# Mutations of a nanobody against the helical, acidic face of a putative HTH transcription regulator

The surface covered by the binder is built mainly from helices. Greasy side chains form shallow patches on it, and acidic residues stand between and around them, so a binder there meets both nonpolar and negatively charged ground. The target is a putative transcription regulator containing a helix-turn-helix (HTH) domain, and the binder is a nanobody, a single antibody domain. All structures and all statements about binding below are outputs of computation; nothing was measured at the bench.

Target sequence: MATRTAPLTRYMELVAAFPLRPLRSEAQLDRAIKVVDGLIDQAKRTKDEEDYLDVLGTLIEGYEEVHHPMGEVSGIGMLIHLMEARGVNQAGVSQGASLPLSTVSEILAGKRKLNVKHIKALSRFFKVAPGLFIDQQ

Starting nanobody sequence: QVQLVESGGGLVRTGGSLRLSCAASGSGVRIYRAKWYRQAPGLQREWIATINRDGSVEYASSVEGRFTGSRENEETVYLYLNNLEPEDTAVYYCEVVLRPSFKSYWGQGTQVTVSS

Predicted starting complex, target first:
């Protein structure tokens, strides 16, 4: 052996404390989130810590895309907010964005997903960035 | 190429209100957690609120009860400033952690000025 008990690198310390394996349960996700939160709460991070976060973040994203898919209703809150802020009802959105009233009603009720066509129309009507709606997929 | 756009600052009288916003733009970016800070001239930057991934909000004691943070969606957070006092005059900054990379990004800051 080159060393008796060589100190672990910071990267390997993190791996030993929470191994980088696929997440298979909500309990594992919750633990992973606590690890992430601990690292991002530090004022500074080493390169090893950044590398560990990068891989852990990828694992978390993979789990959430399967078990908590983004956004079938997440963009509805923004649409409602803009309607309230601008004093515009469903009919006004339908006319202004050139979308059928039934489409607007179904989106607000969560019965229809926002698609790229809807997002472009709504973002143009409200004069906001399309990204405010994108996570409806 | 992530961009943060802060807005809503301005000049307001004592007792007035403002809404600050912080919006992340870029392909596929989502706010994991946001923090609001402020910095008055000659002072250290002060943490004022944390908007967690679940939408819960924690506040510094100096602003609790007067300021309200909220998550509007995956890309936008707000900070409502109510009952403003001259000592709230500062540049307000948002810091967001974006997923999936969990890297931090800072906005440019927006000036809030409270006149007596």
């Amino acid at each position: 052996m080159a060393t008796r008990t060589a100190p672990l690198t910071r990267y390997m310390e993190l791996v030993a404390a929470f191994p980088l394996r696929p997440l298979r349960s909500e309990a594992q996700l919750d633990r992973a989130i606590k690890v992430v939160d601990g690292l991002i709460d530090q004022a500074k991070r080493t390169k090893d810590e950044e590398d560990y976060l990068d891989v852990l973040g990828t694992l978390i994203e993979g789990y959430e895309e399967v078990h908590h898919p983004m956004g079938e209703v997440s963009g509805i809150g923004m649409l409602i907010h803009l309607m309230e802020a601008r004093g515009v009802n469903q009919a006004g959105v339908s006319q202004g964005a050139s979308l059928p009233l039934s489409t607007v009603s179904e989106i607000l009720a969560g019965k229809r997903k926002l698609n790229v066509k809807h997002i472009k129309a709504l973002s143009r009507f409200f004069k906001v960035a399309p990204g405010l709606f994108i996570d409806q997929q | 190429q992530v961009q943060l756009v802060e807005s809503g600052g301005g000049l307001v009288r004592t007792g007035g209100s403002l809404r600050l916003s912080c919006a992340a733009s870029g392909s596929g970016v989502r706010i994991y957690r946001a923090k609001w800070y402020r910095q008055a001239p000659g002072l250290q930057r002060e943490w004022i609120a944390t908007i967690n991934r679940d939408g819960s909000v924690e506040y510094a004691s100096s602003v609790e009860g007067r300021f309200t943070g909220s998550r509007e969606n995956e890309e936008t957070v707000y900070l409502y400033l109510n009952n403003l006092e001259p000592e709230d005059t500062a540049v307000y900054y948002c810091e967001v952690v974006l997923r999936p990379s969990f890297k931090s990004y800072w906005g440019q800051g927006t000036q809030v000025t409270v006149s007596s």

Residues are numbered sequentially along each chain shown, not by an antibody scheme.

In the starting model, all three binder loops (CDRs) touched the target. In CDR1, R30 formed a salt bridge with the target's E61 and packed against M70, Y32 lay over I33, V36, D37 and I40 with a hydrogen bond to D37, and R33 paired with D41. In CDR2, R53 rested on I33. In CDR3, R99 bridged E61 and E64, P100 touched E61, and F102 packed against V36 and G57. Each trial below changed the best design so far.

## R99K

Checked in silico, the R99K mutation looked like a wash, and the best design so far stayed as it was. Binder residue 99 sits in CDR3, where the arginine had formed salt bridges with the target's E61 and E64. The lysine kept only the one with E64. Both side chains are positively charged, which may be why the loss of one partner made little difference.

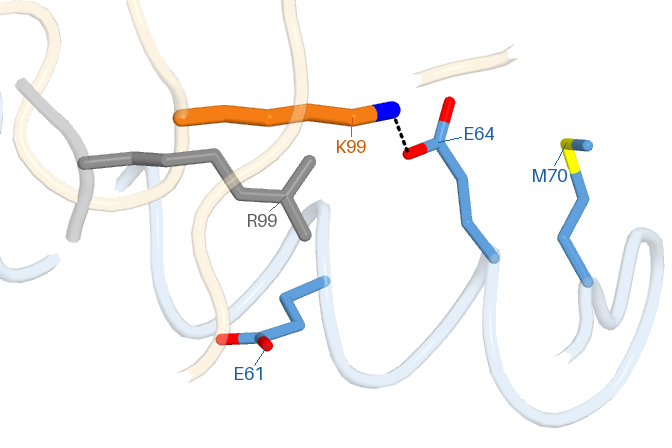
Close-up of R99K with the target's E61, E64 and M70 in blue, the old side chain in gray and the new one in orange. Here and below, any dashes link polar atoms that lie close in one sampled model; the description keeps to bonds found in a majority of the models.

## P100E

Swapped into the best design so far, the P100E mutation did not noticeably alter predicted binding to the target, and it was not kept. P100, in CDR3, had packed against the target's E61. The glutamate made no steady contact, perhaps because it carries the same negative charge as E61. The modelled pose also shifted, and the binder's F102 gained a backbone hydrogen bond to the target's R45. Whether that gain offset the loss cannot be told from the contacts.

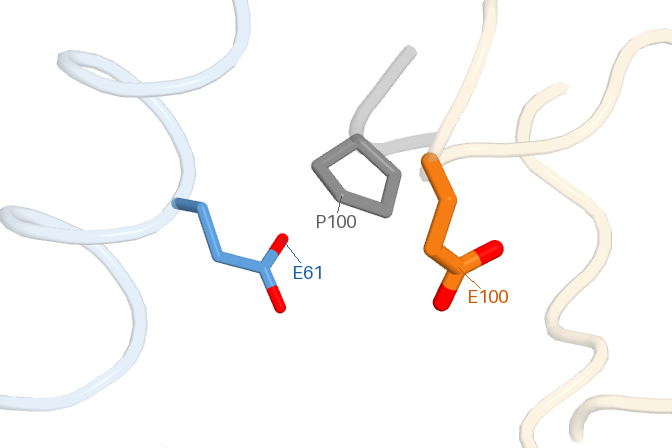
Close-up of P100E beside the target's E61.

## R99L

Carrying R99L, the modelled complex appeared more stable than the best design so far, and the mutation was carried forward. The arginine's salt bridges with the target's E61 and E64 disappeared, and the leucine packed against I60 instead. A nonpolar side chain suits an isoleucine, which may account for part of the gain.

The pose shifted as well, so the credit is shared. The binder's Q3 now packed against L132 and S7 against A85. R30 exchanged its salt bridge with E61 for one with E65, while V97 lost its contact with I40.

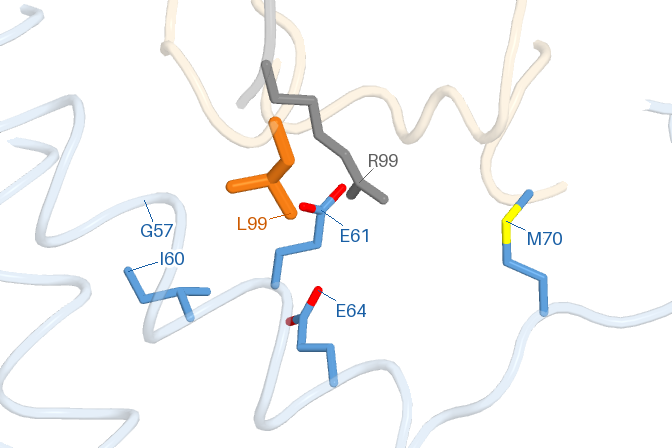
Close-up of R99L among the target's G57, I60, E61, E64 and M70.

## F102Y

Predicted binding with F102Y worsened, and the best design so far, now carrying L99, was retained. F102, in CDR3, packed against the target's V36, I40, L53 and G57. The tyrosine kept all four contacts and added a backbone hydrogen bond to R45, so its own contacts do not explain the decline. One possibility is that the added hydroxyl is poorly suited to a largely nonpolar patch.

Losses elsewhere may also have mattered. As the pose shifted, the binder's R30 gave up its salt bridge with E65, its hydrogen bond to the backbone of H68 and its packing on M70. It regained a salt bridge with E61, and V97 regained I40.

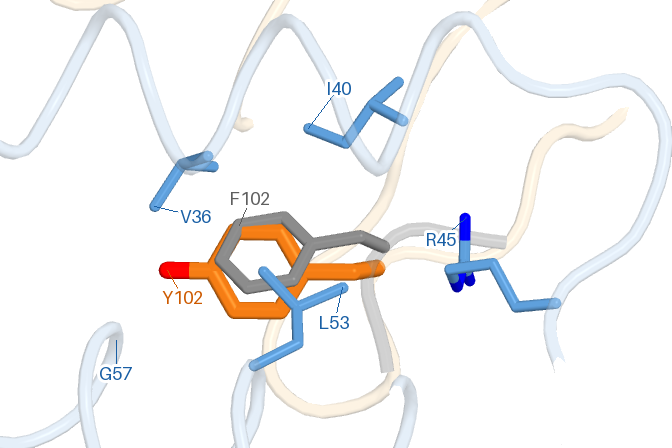
Close-up of F102Y with the old binder laid onto the new pose, showing the target's V36, I40, R45, L53 and G57.

## F102L

With F102L made, binding to the target was predicted to be better, and the mutation joined R99L in the best design so far. The leucine still packed against the target's V36, L53 and G57 but no longer reached I40. It is smaller than phenylalanine and equally nonpolar, so it may fill this patch with less crowding.

Other contacts changed too. The binder's V5 packed against L82, S25 against L132, and the side chain of Y32 gained a hydrogen bond to the backbone of I33. P100 lost its contact with G57.

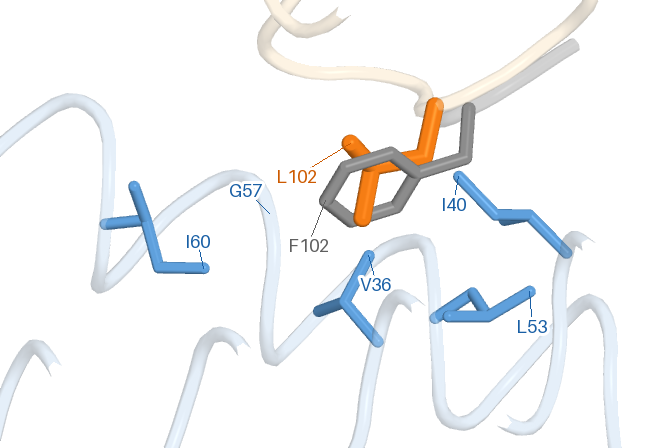
Close-up of F102L with the target's V36, I40, L53, G57 and I60.

## P100S

Tagged with P100S, the binder was predicted to bind the target far less readily, and the proline was kept. P100 had packed against the target's E61, whereas the smaller, polar serine hardly met it. The neighboring L99 picked up packing on E61, but this did not rescue the design. Loss of the proline's bulk is a plausible contributor, although one lost contact seems a thin explanation for so large a drop.

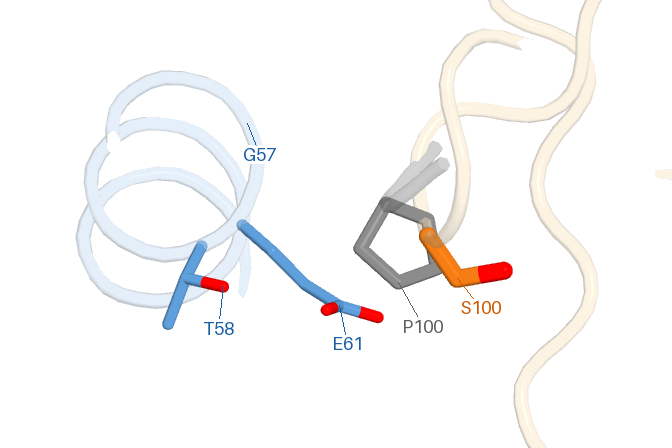
Close-up of P100S with the target's G57, T58 and E61.

## R30D

Checked in silico, the R30D mutation looked like a binder downgrade, and it was left out. In CDR1, R30 had formed a salt bridge with the target's E65, a hydrogen bond to the backbone of H68, and packing contacts with E64 and M70. The aspartate kept only M70 and placed a negative charge close to that of E64. Replacing attraction with repulsion is the likely reason for the decline. The binder's E75 also lost its packing on M70.

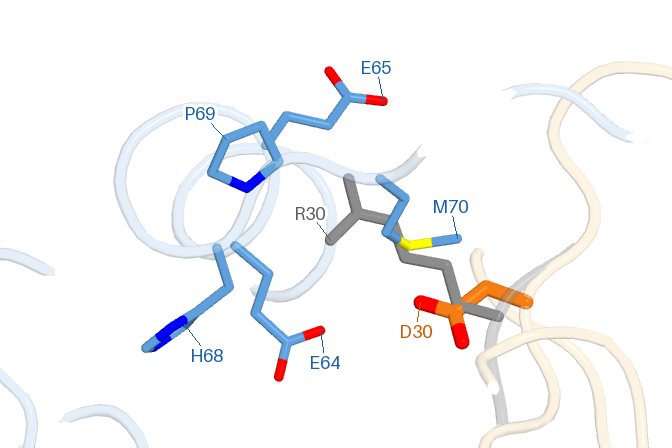
Close-up of R30D with the target's E64, E65, H68, P69 and M70.

## S27T

Swapped into the best design so far, the S27T mutation left predicted binding to the target about the same, and it was not adopted. S27, at the edge of CDR1, had only grazed the target's Q136. The threonine formed a backbone hydrogen bond to Q136, but the binder's V5 lost both its backbone hydrogen bond to H81 and its packing there. A gain at one edge matched by a loss at another would fit the even result.

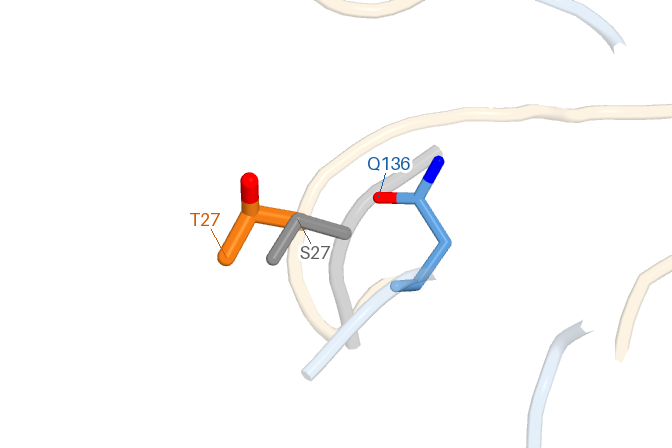
Close-up of S27T beside the target's Q136.

## R53M

Carrying R53M, the modelled complex appeared more stable than the best design so far, and the mutation was carried forward alongside R99L and F102L. R53, in CDR2, had packed against the target's I33 and formed a salt bridge with E64. The methionine gave up the charge pairing but packed against I33, I60 and E64. Its flexible, nonpolar side chain probably suits the two isoleucines better.

The binder's other arginines also gained partners: R30 a salt bridge with E61, and R33 one with D37. A23 now packed against M78, while Q3 lost L132. These changes may have contributed.

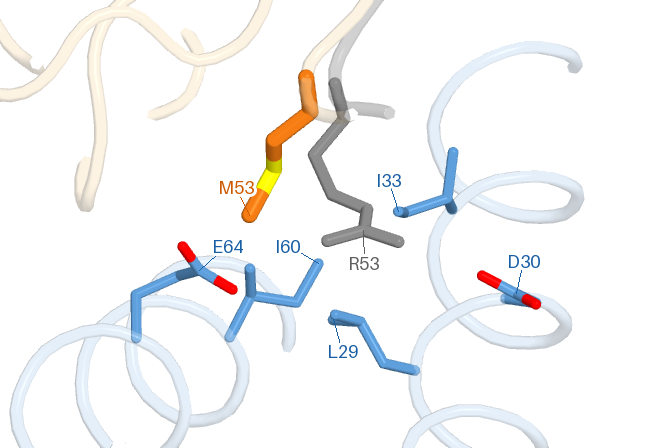
Close-up of R53M with the target's L29, D30, I33, I60 and E64.

## R33Y

Predicted binding with R33Y worsened greatly, and R33 was retained. This CDR1 arginine had paired with two target acids, D37 and D41, while packing against I40. The tyrosine kept the packing on I40 but, having no positive charge, could form neither salt bridge. That loss is the most likely cause. The binder's P100 gained packing on T58, while Q3 lost V128 and A23 lost M78.

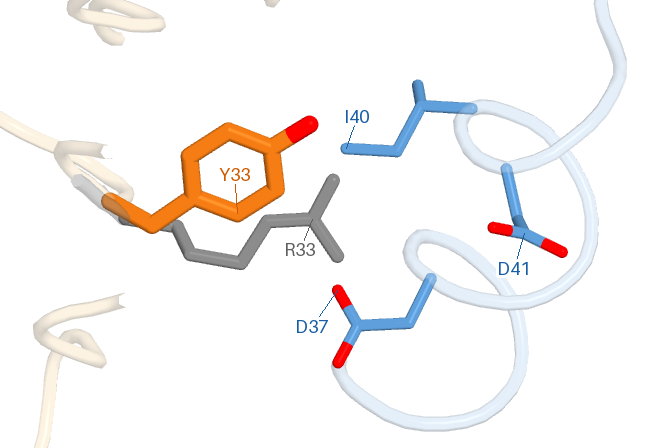
Close-up of R33Y with the target's D37, I40 and D41.

## G28S

With G28S made, binding to the target was predicted to be comparable, and the best design so far did not change. G28, in CDR1, had lain at the margin of the interface, just touching the target's M70 and Q136. The serine just touched M70 alone, and the binder's A23 lost its packing on M78. A residue with so little contact would be expected to have little influence.

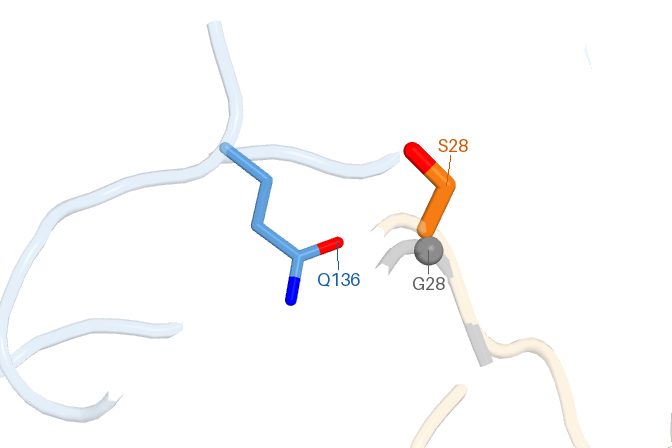
Close-up of G28S beside the target's Q136.

## Y32N

Tagged with Y32N, the binder was predicted to bind the target far less readily, and Y32 was retained. In CDR1, the tyrosine had packed against the target's I33, V36, D37 and I40, with hydrogen bonds to D37 and to the backbone of I33. The model gave no dependable placement for the asparagine variant, so its contacts cannot be read. Asparagine is smaller and lacks an aromatic ring, so it probably could not replace that broad packing.

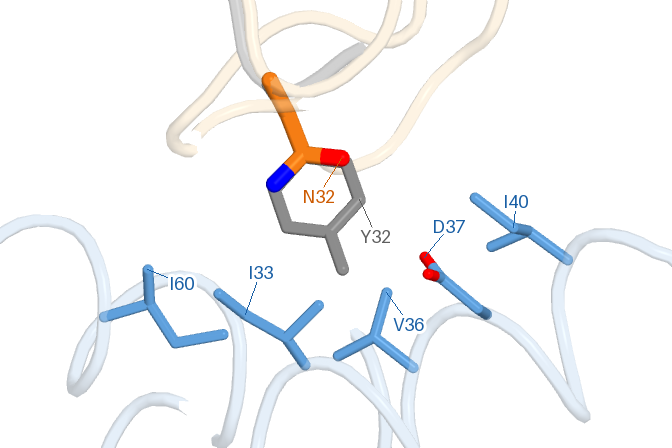
Close-up of Y32N, laid onto the earlier design's pose, with the target's I33, V36, D37, I40 and I60.

## L99G

Checked in silico, the L99G mutation looked like a severe binder downgrade, and the leucine stayed. L99 had packed against the target's G57, I60 and E61. Glycine has no side chain to replace it and made no steady contact, which probably explains much of the fall. The binder's A23 also lost M78, and its E74 no longer lay close to the like-charged E64.

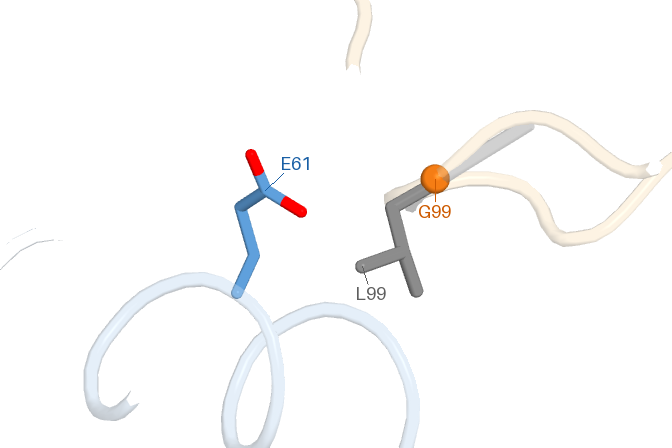
Close-up of L99G with the old binder laid onto the new pose, beside the target's E61.

## P100L

Swapped into the best design so far, the P100L mutation greatly impaired predicted binding to the target, and it was rejected. The proline's packing on the target's E61 was lost, and the leucine found no steady contact of its own. Its neighbors suffered too: the binder's L99 and L102 both lost their packing on G57, and A23 lost M78. R30 gained a salt bridge with E64, without restoring the design. The larger, more flexible leucine may have disturbed the loop.

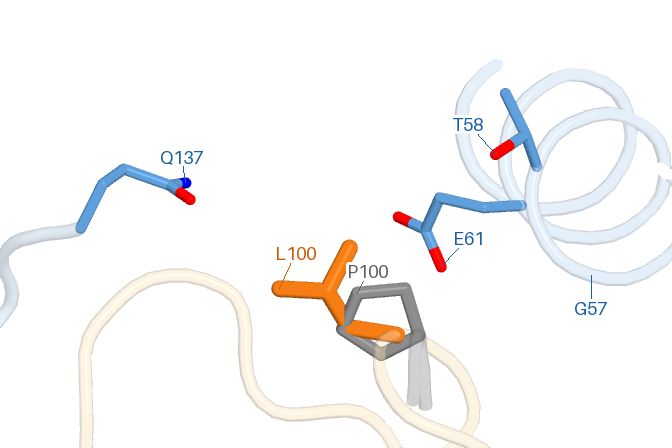
Close-up of P100L with the target's G57, T58, E61 and Q137.

## L102F

Carrying L102F, the modelled complex appeared far less stable than the best design so far, and L102 was kept. This mutation restored the original phenylalanine, now alongside L99 and M53. The ring regained packing on the target's I40 and kept V36, L53 and G57, so more local contact did not mean better predicted binding. Its greater bulk may have forced the shift in pose, in which the binder's R30 lost its salt bridge with E61, Q3 lost V128 and A23 lost M78.

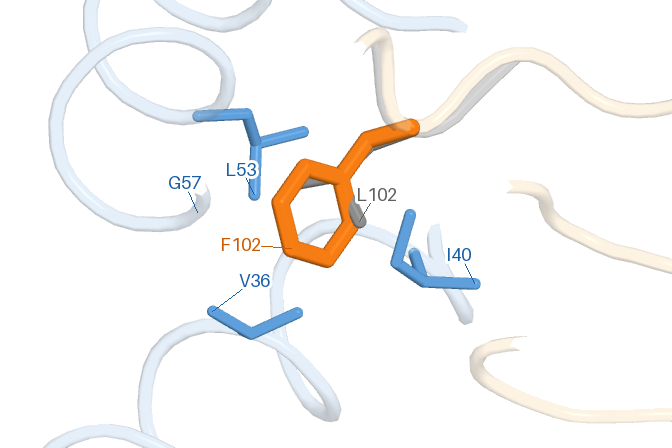
Close-up of L102F with the old binder laid onto the new pose, showing the target's V36, I40, L53 and G57.

## R30E

Predicted binding with R30E worsened greatly, and the arginine was retained. R30 now formed salt bridges with the target's E61 and E65, a hydrogen bond to the backbone of H68, and packing contacts with E61, E64 and M70. The glutamate only grazed M70. Its negative charge is the wrong sign for this acidic cluster, which probably drove the loss. The pose also shifted, and the binder's V5 lost H81 and A23 lost M78, while P100 gained T58.

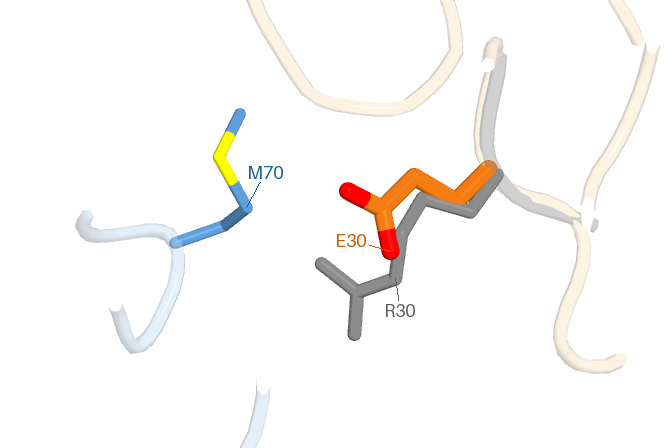
Close-up of R30E with the old binder laid onto the new pose, beside the target's M70.

## Y32L

With Y32L made, binding to the target was predicted to be far poorer, and Y32 stayed. The leucine only skimmed the target's V36 and D37, losing the tyrosine's firm packing and both hydrogen bonds. Leucine is nonpolar but has neither the ring nor the hydroxyl, so greasiness alone was apparently not enough here. The binder's V5 also lost H81, and M53 lost I60.

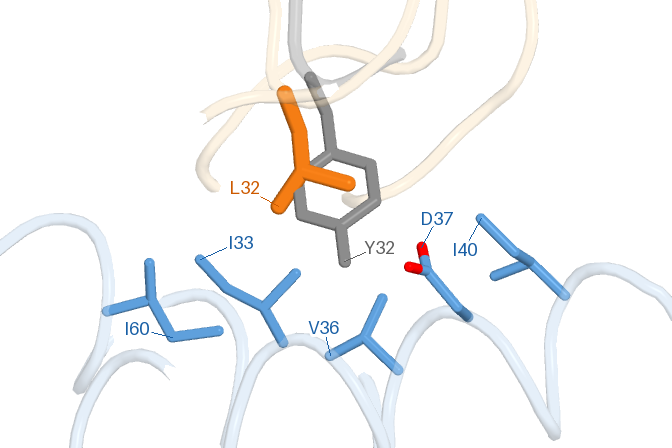
Close-up of Y32L with the target's I33, V36, D37, I40 and I60.

## G28V

Tagged with G28V, the binder was predicted to bind the target about as before, and the mutation was not adopted. The valine, like the glycine, only brushed the target's M70 and Q136. Elsewhere, the binder's Q3 lost V128 and A23 lost M78, with no clear predicted cost.

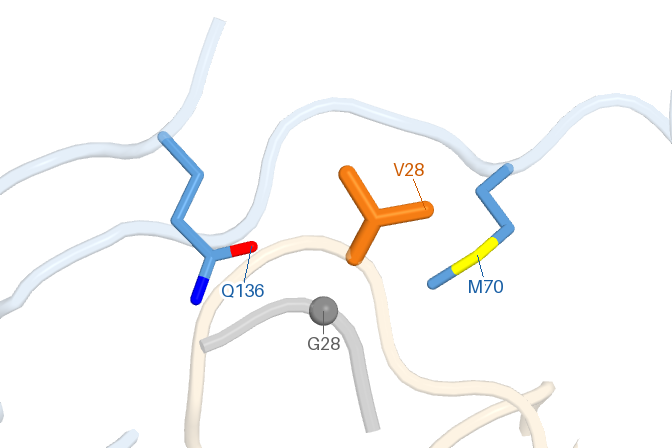
Close-up of G28V with the target's M70 and Q136.

## The final design

The overall best design carried R99L, F102L and R53M. It was predicted to bind far better than the starting nanobody, with a confidently modelled interface.

Final nanobody sequence: QVQLVESGGGLVRTGGSLRLSCAASGSGVRIYRAKWYRQAPGLQREWIATINMDGSVEYASSVEGRFTGSRENEETVYLYLNNLEPEDTAVYYCEVVLLPSLKSYWGQGTQVTVSS

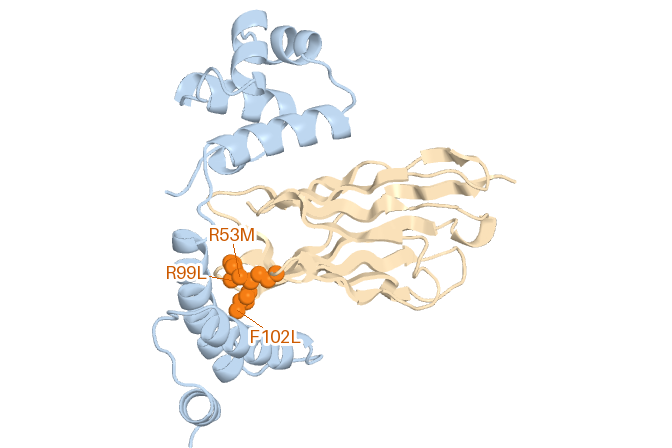
The whole final complex, with the target in pale blue, the binder in pale orange and the side chains that differ from the start as orange spheres.

## What this target wants from a binder

The predictions favored positive charge in CDR1 and nonpolar side chains at selected positions in CDR2 and CDR3. At binder position 30, arginine faced the target's E61, E64 and E65, and both acidic replacements were predicted to be worse. At position 33, arginine paired with D37 and D41, and tyrosine could not stand in for it. Position 32 favored tyrosine, which combined broad packing with hydrogen bonds; neither asparagine nor leucine sufficed, though the trials do not separate the ring's role from the hydroxyl's.

Positive charge was not favored everywhere. Methionine at 53 and leucine at 99 were each predicted to improve on arginine, with packing on I60 in common, although other contacts changed too. Glycine at 99 left that site empty. At 102, beside V36, L53 and G57, leucine was favored over phenylalanine in both directions of exchange, and tyrosine also fell short of phenylalanine.

Proline at 100 is best kept: serine and leucine were both far worse in the later designs. Glutamate was neutral there, but only in the starting design, so that result may not carry over. Positions 27 and 28, at the rim, tolerated the few changes tried and offered no predicted gain. Above all, the predictions advise against acids facing the E61, E64 and E65 cluster, and against judging a mutation by its number of local contacts alone.